# Editing a minibinder against a Peptidase A2 domain-containing protein

A tryptophan on a β-strand, with arginines close by on either side, marked the centre of the binding site on the target, a Peptidase A2 domain-containing protein from the TACK group.

Target sequence: MKCTLELADEYEYLKEDYVEPYPVVSIRLHRRELKGVIAVNALVDTGFDGALILSRSLGDYISRYVEPDGFEELDAAWIGIPCDVYVVNVQIDGRWFRVKSYLPRAGDLGTIVGRILLNKVYICLRGPERKLYFAKTPPSKSRR

Starting minibinder: MRTIEVGDYKVEVDDSIFENSDNDYYVVDDPEYEDGKLYFDLYLFDENETDIEADKKEVVVEV

Co-folded model of the target and the binder:
Amino acid sequence: MKCTLELADEYEYLKEDYVEPYPVVSIRLHRRELKGVIAVNALVDTGFDGALILSRSLGDYISRYVEPDGFEELDAAWIGIPCDVYVVNVQIDGRWFRVKSYLPRAGDLGTIVGRILLNKVYICLRGPERKLYFAKTPPSKSRR
Amino acid sequence: MRTIEVGDYKVEVDDSIFENSDNDYYVVDDPEYEDGKLYFDLYLFDENETDIEADKKEVVVEV
Repeated sequence: MKCTLELADEYEYLKEDYVEPYPVVSIRLHRRELKGVIAVNALVDTGFDGALILSRSLGDYISRYVEPDGFEELDAAWIGIPCDVYVVNVQIDGRWFRVKSYLPRAGDLGTIVGRILLNKVYICLRGPERKLYFAKTPPSKSRR
Repeated sequence: MRTIEVGDYKVEVDDSIFENSDNDYYVVDDPEYEDGKLYFDLYLFDENETDIEADKKEVVVEV
């Protein structure tokens, strides 16, 4: 069977010293209290069973304007990480979602997108090229 | 009628557009002005649910 997808938005893997290049995508964050939309790069992490983790800097910014919506322990990397929870609107692949985001109370995991969002999009990781793409959504005619 | 901000405009839209959605949970995106009309996308969320995709509506208003 041949799977042919029309590739759209191209992203480069991010390269940092002493780390293998890793896939990032641009997302946009919104919450009414923030007076606008924030564009950030996020790690594509299929190992994360949630939607979004906030970096320290992004979370500190949000927390100036928004009180946490809750508190949860995040089961990332097999440990319980205490997090404040912020419900936010996130644009990925040109589509908007309302999701829980997690801000660790200590430390900085960076901004990370997990399977709750990744399972909603078609994404192509072309590791040898250090690039990734979103694929176009299949035609709506295939709906049930 | 409800007043919302779209780009640099404040526009009034019919409350019916917000039907079963909380009026505090929406995103305005992709505004385009053409011939006295403002076109934009309105993304609506159910305030009581997370991990869901917004309901998108295409809106046109006179400005």

All structures and outcomes here came from computational prediction, not from measurements of binding. In the starting model, binder residues 51 to 54 paired backbone to backbone with target Trp96 and Arg98, while binder Val27, Asp29, Tyr43 and Phe45 surrounded the tryptophan. Each step edited the binder and was compared with the baseline, the best design up to that point.

## The pairing strand and its neighbouring loops

Step 1 put threonine in place of Glu53, which had lain against target Arg95 and Phe97 and formed a salt bridge with the arginine. The predicted interface was worse than the baseline's. No reliable pose emerged, but a short, neutral side chain presumably could not replace the charge pair.

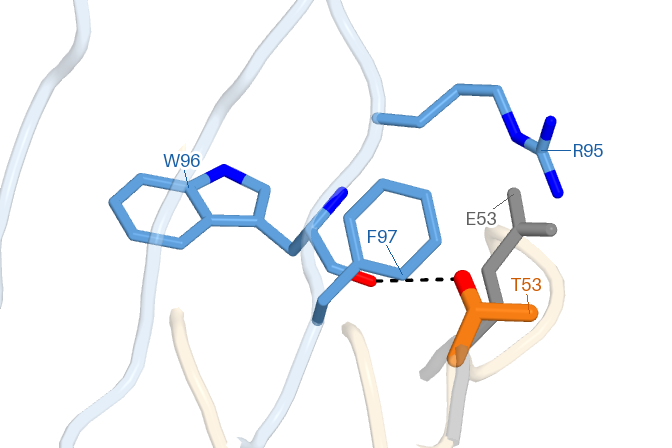
Threonine in place of Glu53 near target Arg95, Trp96 and Phe97, with the old side chain gray, the new one orange and target residues blue. The close-ups each come from a single predicted structure, whose polar contacts are dashed; the discussion ignores those that don't recur across predictions.

Step 2 combined leucine in place of Tyr43, which had rested on target Trp96, with glutamine in place of Glu53, the partner of target Arg95. The pair was likely a setback. The binder could not be placed with confidence, and losing either the ring or the charge may have been responsible.

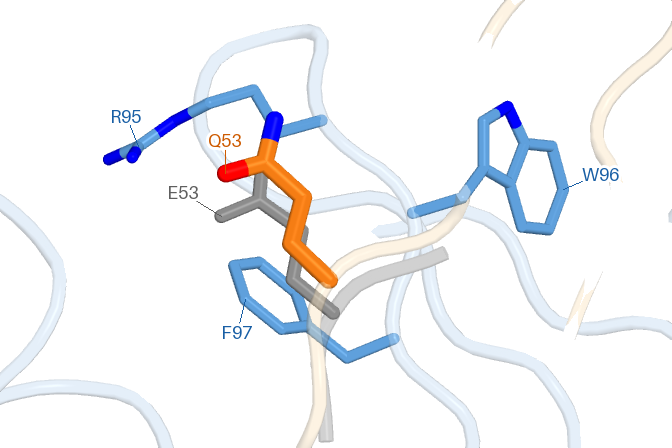
Glutamine in place of Glu53, with target Arg95, Trp96 and Phe97.

Step 3 introduced tryptophan in place of Tyr25, a loop residue that had touched and hydrogen-bonded to target Arg98. Predicted binding improved, and the edit entered the baseline. The indole spread across target Arg31, Val87, Asn89 and Arg98, probably burying more surface, and the backbone of binder Asp46 gained a hydrogen bond to Arg98.

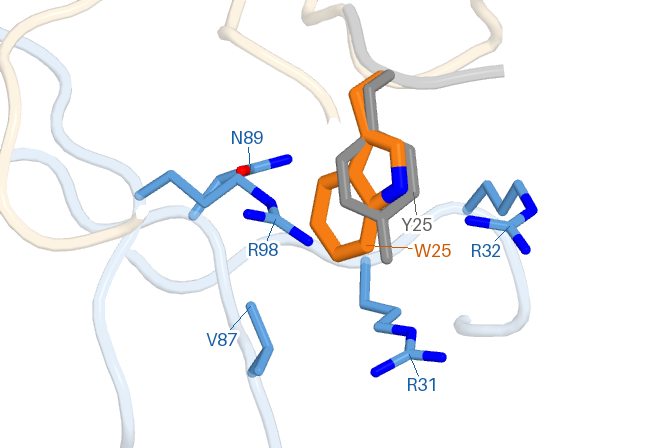
Tryptophan in place of Tyr25, with target Arg31, Arg32, Val87, Asn89 and Arg98.

Step 4 put tyrosine in place of Asp24, then salt-bridged to target Arg32, and tryptophan in place of Asp51, which had touched target Ile116 and bonded through its backbone to Arg98 and Lys120. The result was a far worse predicted binder. Tyr24 met Arg32 without a charge pair, while Trp51 kept the strand pairing and lay against target Val99 and Ile116. Removing two acids beside a basic surface was a plausible cause.

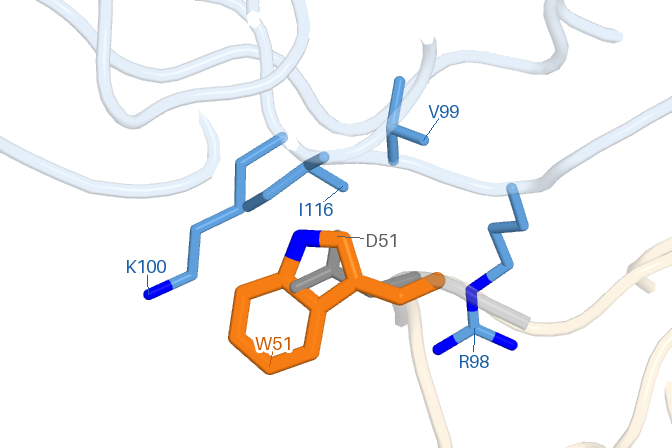
Tryptophan in place of Asp51, with target Arg98, Val99, Lys100 and Ile116.

Step 5 again used tryptophan in place of Asp51, now with valine in place of Ala54, which had nestled against target Trp96 and paired with its backbone. These edits likely disfavored complex formation. The binder shifted, leaving Trp51 grazing target Trp96 and Phe97 and Val54 without a lasting contact. Extra bulk at either position may have disturbed the pairing.

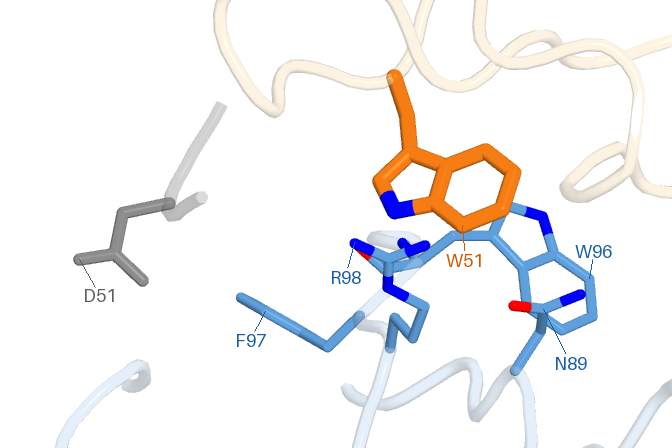
Tryptophan in place of Asp51, with the old binder overlaid on the new pose near target Asn89, Trp96, Phe97 and Arg98.

Step 6 put glycine in place of Asn48, which had only brushed target Arg98, and valine in place of Ile52, a backbone partner of that arginine. The predicted interface surpassed the baseline's, and both edits were carried forward. Contacts at both positions were unchanged, although Arg98 gained a salt bridge from binder Asp22 and lost a bond to the backbone of binder Glu47. Glycine may have eased the loop's turn, but neither edit was tested alone.

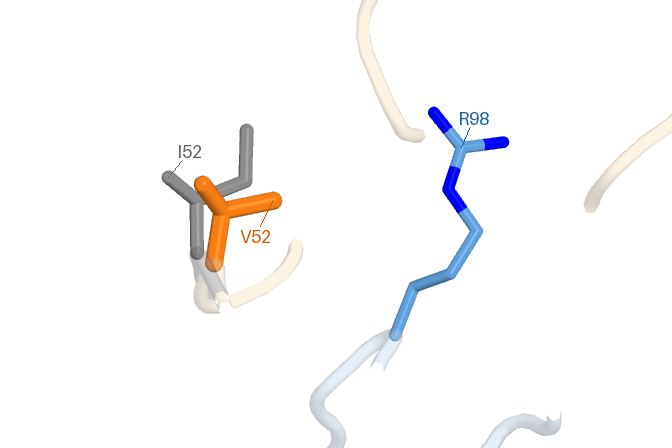
Valine in place of Ile52, with target Arg98.

Step 7 paired serine in place of Val52, the backbone partner of target Arg98, with tryptophan in place of Glu53, beside target Arg95 and Phe97. This was likely a large setback. Ser52 kept the pairing, and Trp53 touched target Arg95, Phe97 and Lys120, but the salt bridge disappeared, as did the bond from binder Asp29 to target Gln91. Added packing apparently could not repay the polar losses.

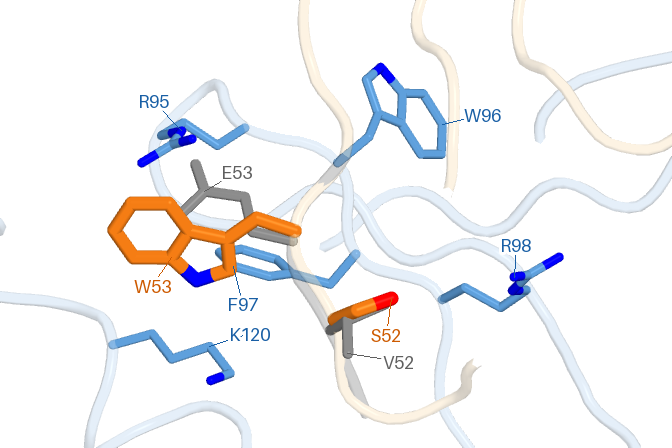
Tryptophan in place of Glu53 and serine in place of Val52, with target Arg95, Phe97, Arg98 and Lys120.

## The surface around target Trp96 and Arg98

Step 8 put threonine in place of Asp29, which had formed a salt bridge with target Arg28 and hydrogen bonds with Gln91 and Trp96, and alanine in place of Asp51, then contacting target Arg98, Lys100 and Ile116. Modelled binding became much worse. Thr29 merely leaned on Trp96, and Ala51 held only backbone bonds, suggesting that one or both carboxylates mattered.

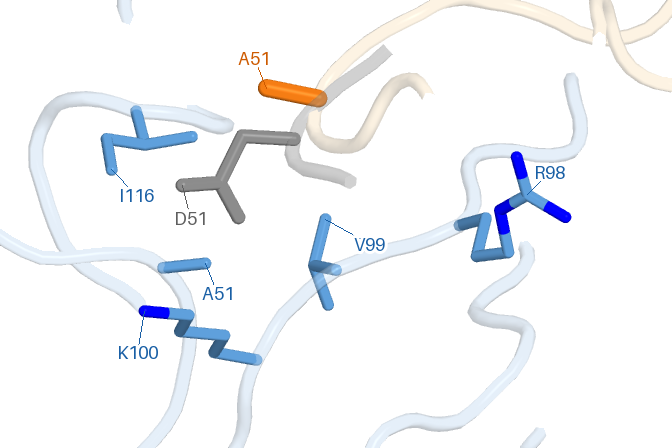
Alanine in place of binder Asp51, with target Ala51, Arg98, Val99, Lys100 and Ile116.

Step 9 introduced asparagine in place of Trp25, which had covered target Arg31, Val87, Val88, Asn89 and Arg98, and threonine in place of Val52, paired with that last residue. The result was about the same predicted binding, and the baseline stood. Asn25 hydrogen-bonded to Asn89, Thr52 kept the pairing, and binder Thr50 reached target Val99. The new contacts may have offset the lost indole packing and the loss of binder Asp22's salt bridge.

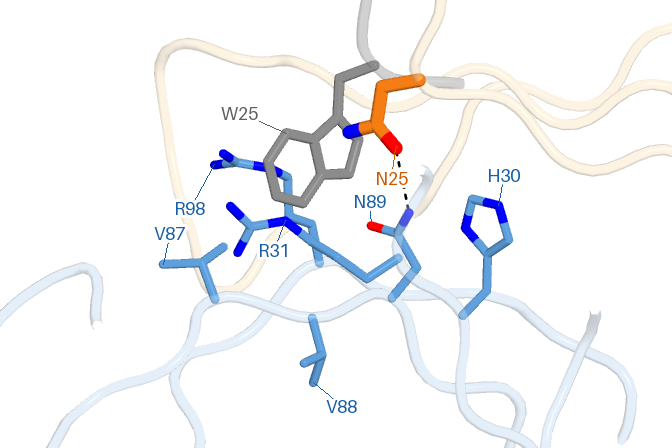
Asparagine in place of Trp25, with target His30, Arg31, Val87, Val88, Asn89 and Arg98.

Step 10 put phenylalanine in place of both Asp29, the partner of target Arg28, Gln91 and Trp96, and Val52, opposite target Arg98. The edits were predicted to disfavor complex formation strongly. The binder moved, and although Phe52 retained its backbone bond, Phe29 found no stable partner. As in step 8, losing the aspartate's polar network was a likely contributor.

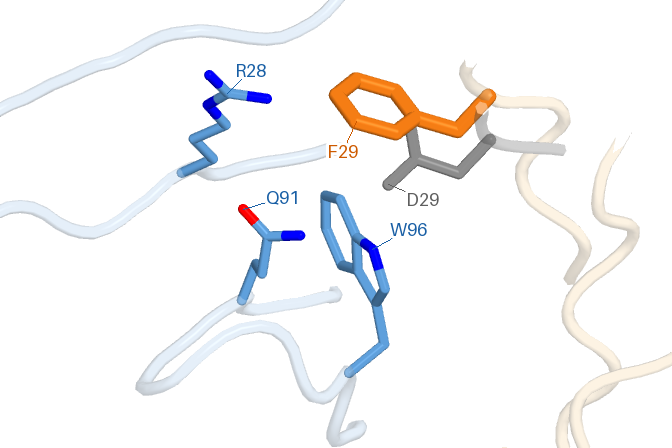
Phenylalanine in place of Asp29, with target Arg28, Gln91 and Trp96.

Step 11 combined isoleucine in place of Tyr43, against target Trp96, with serine in place of Gly48, which had scarcely reached target Arg98. The computed interface fell far below the baseline's. Ile43 still touched Trp96 and Ser48 made no persistent contact, while binder Trp25 lost target Val87 and Val88 and binder Asp22 lost its salt bridge. The aromatic ring, the flexible glycine or both may have helped seat the binder.

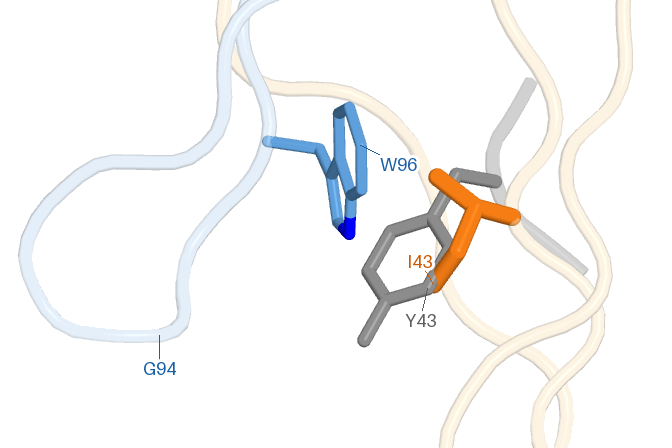
Isoleucine in place of Tyr43, with target Gly94 and Trp96.

Step 12 put asparagine in place of Asp30, which had no regular target partner, and isoleucine in place of Asp46, whose backbone had bonded to target Arg98. The pair was likely an improvement and joined the baseline. Neither new residue held a target contact, although binder Thr50 now touched target Lys100. The contacts did not clearly explain the gain.

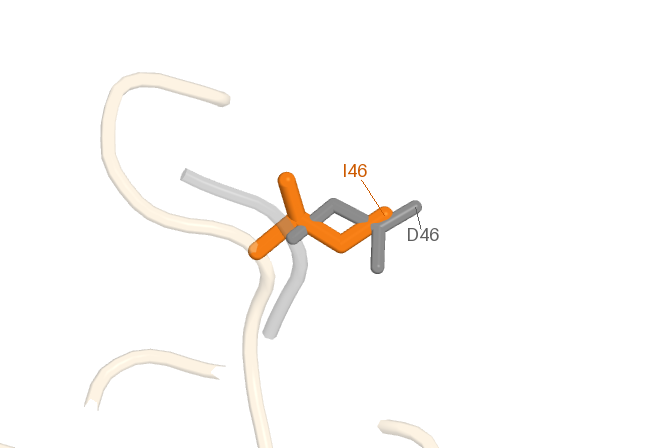
Isoleucine in place of Asp46, with no target residue near enough to draw.

## The target strand from Arg95 to Lys100

Step 13 introduced arginine in place of Glu53, which still contacted target Arg95 and Phe97. Predicted binding dropped sharply. The pose changed and Arg53 engaged nothing consistently, probably reflecting repulsion from Arg95. Every replacement tried at this position had removed the negative charge.

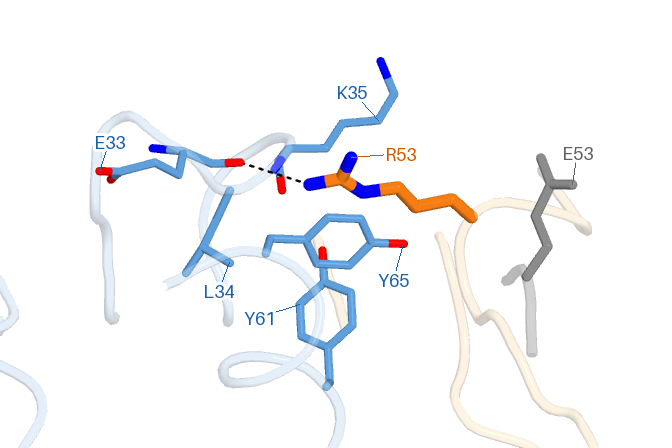
Arginine in place of Glu53, with the old binder overlaid on the new pose near target Glu33, Leu34, Lys35, Tyr61 and Tyr65.

Step 14 put glutamate in place of Asp51, which had touched target Ile116 and bonded to the backbones of Arg98 and Lys100. The result was a worse predicted binder. Glu51 kept those contacts and added target Val99, but binder Thr50 lost Lys100 and binder Trp25 lost a hydrogen bond to target His30. With charge conserved, the extra length may have nudged its neighbours out of position.

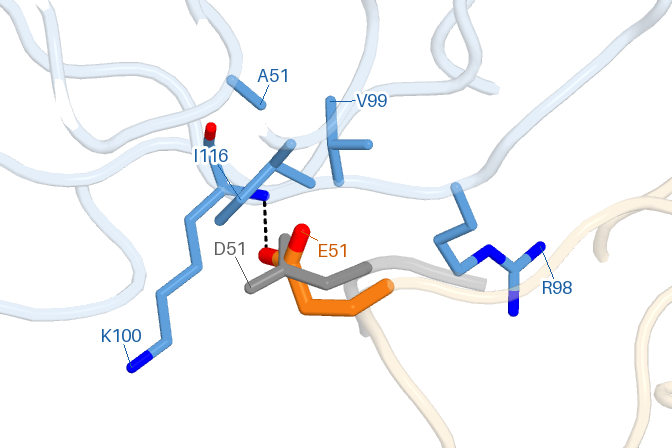
Glutamate in place of binder Asp51, with target Ala51, Arg98, Val99, Lys100 and Ile116.

Step 15 used isoleucine in place of Thr50, which had lain against target Val87 and Lys100. The edit likely left complex formation about unchanged and was not retained. Ile50 also reached target Arg98 and Val99, while binder Asp51 traded its bond to Lys100 for a backbone bond to target Lys120. Either β-branched side chain seemed to fit.

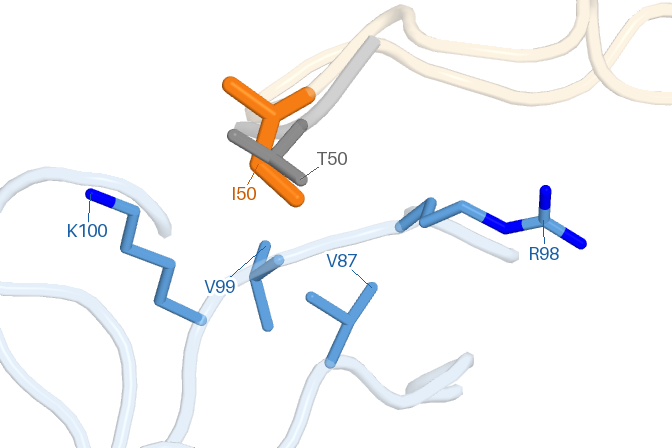
Isoleucine in place of Thr50, with target Val87, Arg98, Val99 and Lys100.

Step 16 repeated isoleucine in place of Thr50 and added isoleucine in place of Val13, a strand residue with no sustained target contact. The predicted interface was poorer than the baseline's. Ile50 packed as before and Ile13 stayed unengaged, but binder Trp25 lost its hydrogen bonds to target His30 and Arg98 and its contact with Arg32. Comparison with step 15 pointed to Ile13, perhaps acting through the binder's fold.

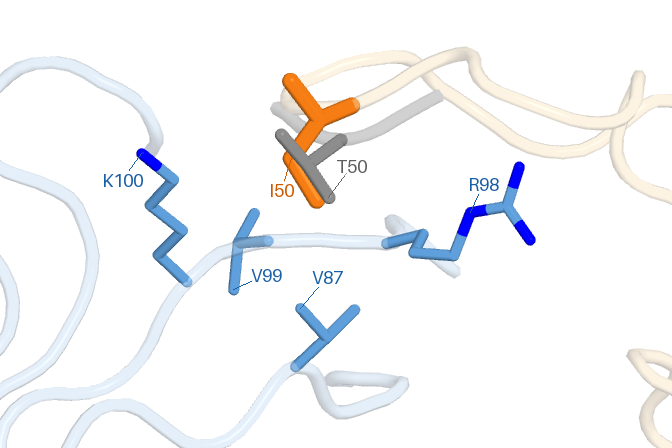
Isoleucine in place of Thr50, beside target Val87, Arg98, Val99 and Lys100.

Step 17 put serine in place of Thr50, the neighbour of target Val87 and Lys100. This was likely a setback. Ser50 touched only target Val99, and binder Trp25 loosened as in step 16. Serine lacks the branch shared by threonine and isoleucine, which probably supplied the packing here.

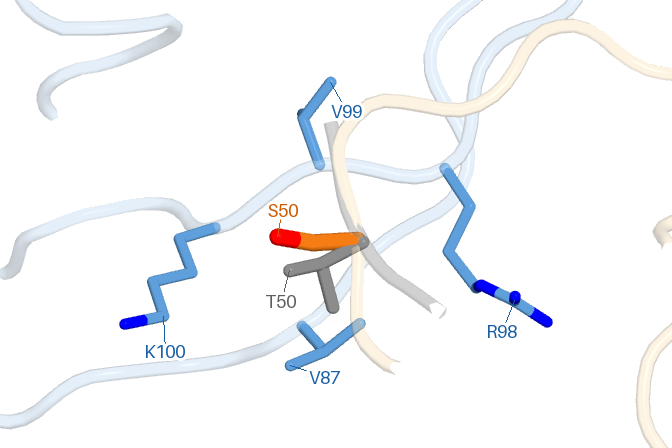
Serine in place of Thr50, with target Val87, Arg98, Val99 and Lys100.

## The loops facing target Asn89 and Arg32

Step 18 combined tyrosine in place of Phe45, which had rested on target Asn89, Trp96, Phe97 and Arg98, with aspartate in place of Glu49, marginally in contact with Arg98. Modelled binding weakened. Tyr45 hydrogen-bonded to Asn89 and the Phe97 backbone, and the Asp49 backbone bonded to Arg98. However, the ring left Trp96 and binder Trp25 again lost contacts, which may have outweighed the new bonds.

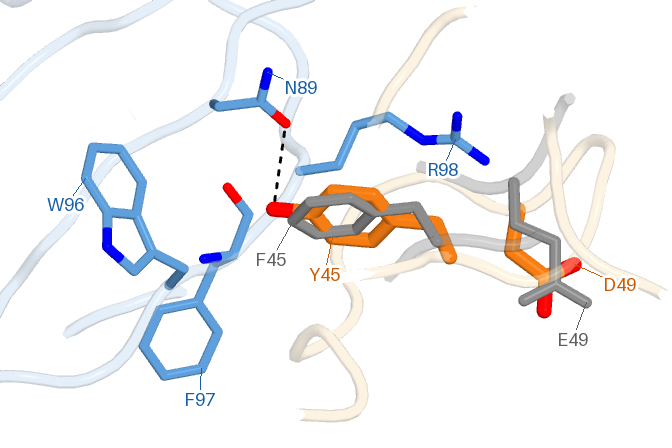
Tyrosine in place of Phe45 and aspartate in place of Glu49, with target Asn89, Trp96, Phe97 and Arg98.

Step 19 put glutamate in place of Asp24, now only skimming target Arg32, and tyrosine in place of Trp25, which had contacted target His30 to Arg32, Val87 to Asn89, and Arg98. The result was a poorer predicted binder. Glu24 remained peripheral, and Tyr25 reached only Arg32 and Arg98. Tyrosine apparently offered neither tryptophan's coverage nor asparagine's bond to Asn89.

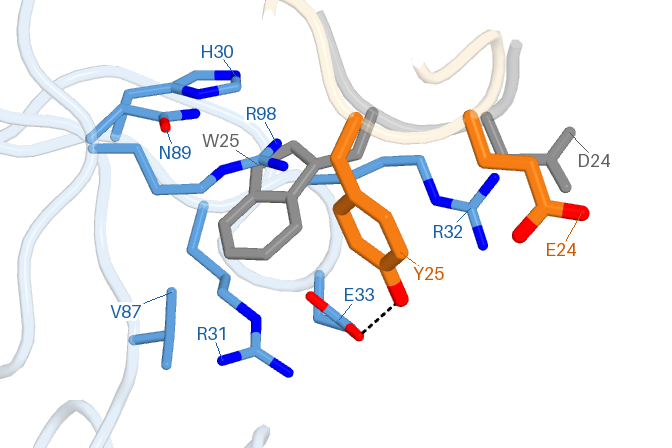
Tyrosine in place of Trp25 and glutamate in place of Asp24, with target His30, Arg31, Arg32, Val87, Asn89 and Arg98.

## The whole interface

The best design came from step 12 and was predicted to bind far better than the start. It carried Trp25, Asn30, Ile46, Gly48 and Val52.

Final sequence: MRTIEVGDYKVEVDDSIFENSDNDWYVVDNPEYEDGKLYFDLYLFIEGETDVEADKKEVVVEV

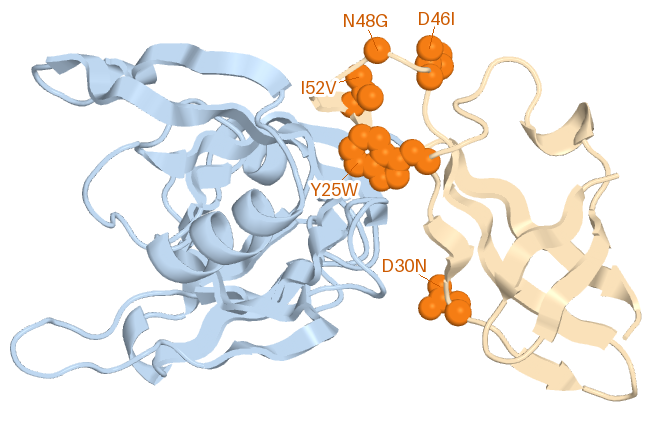
The final complex, with the target pale blue, the binder pale orange and side chains differing from the start as orange spheres.

The predictions favored a binder strand paired with the backbone of target Trp96 and Arg98, supported by well-placed acids. These were glutamate at binder position 53 facing target Arg95, the shorter aspartate at 51 beside target Lys100 and, judging from combined edits only, aspartate at 29 facing target Arg28. They also favored a β-branched residue at 50 and tryptophan over tyrosine at 25, although asparagine there was tolerated alongside Thr52. Combined edits suggested keeping binder Tyr43, Phe45 and the small Ala54 against target Trp96, together with Gly48 and Val52. The models disfavored removing or reversing the three key charges, and extra bulk on the pairing strand fared poorly even when it added contacts.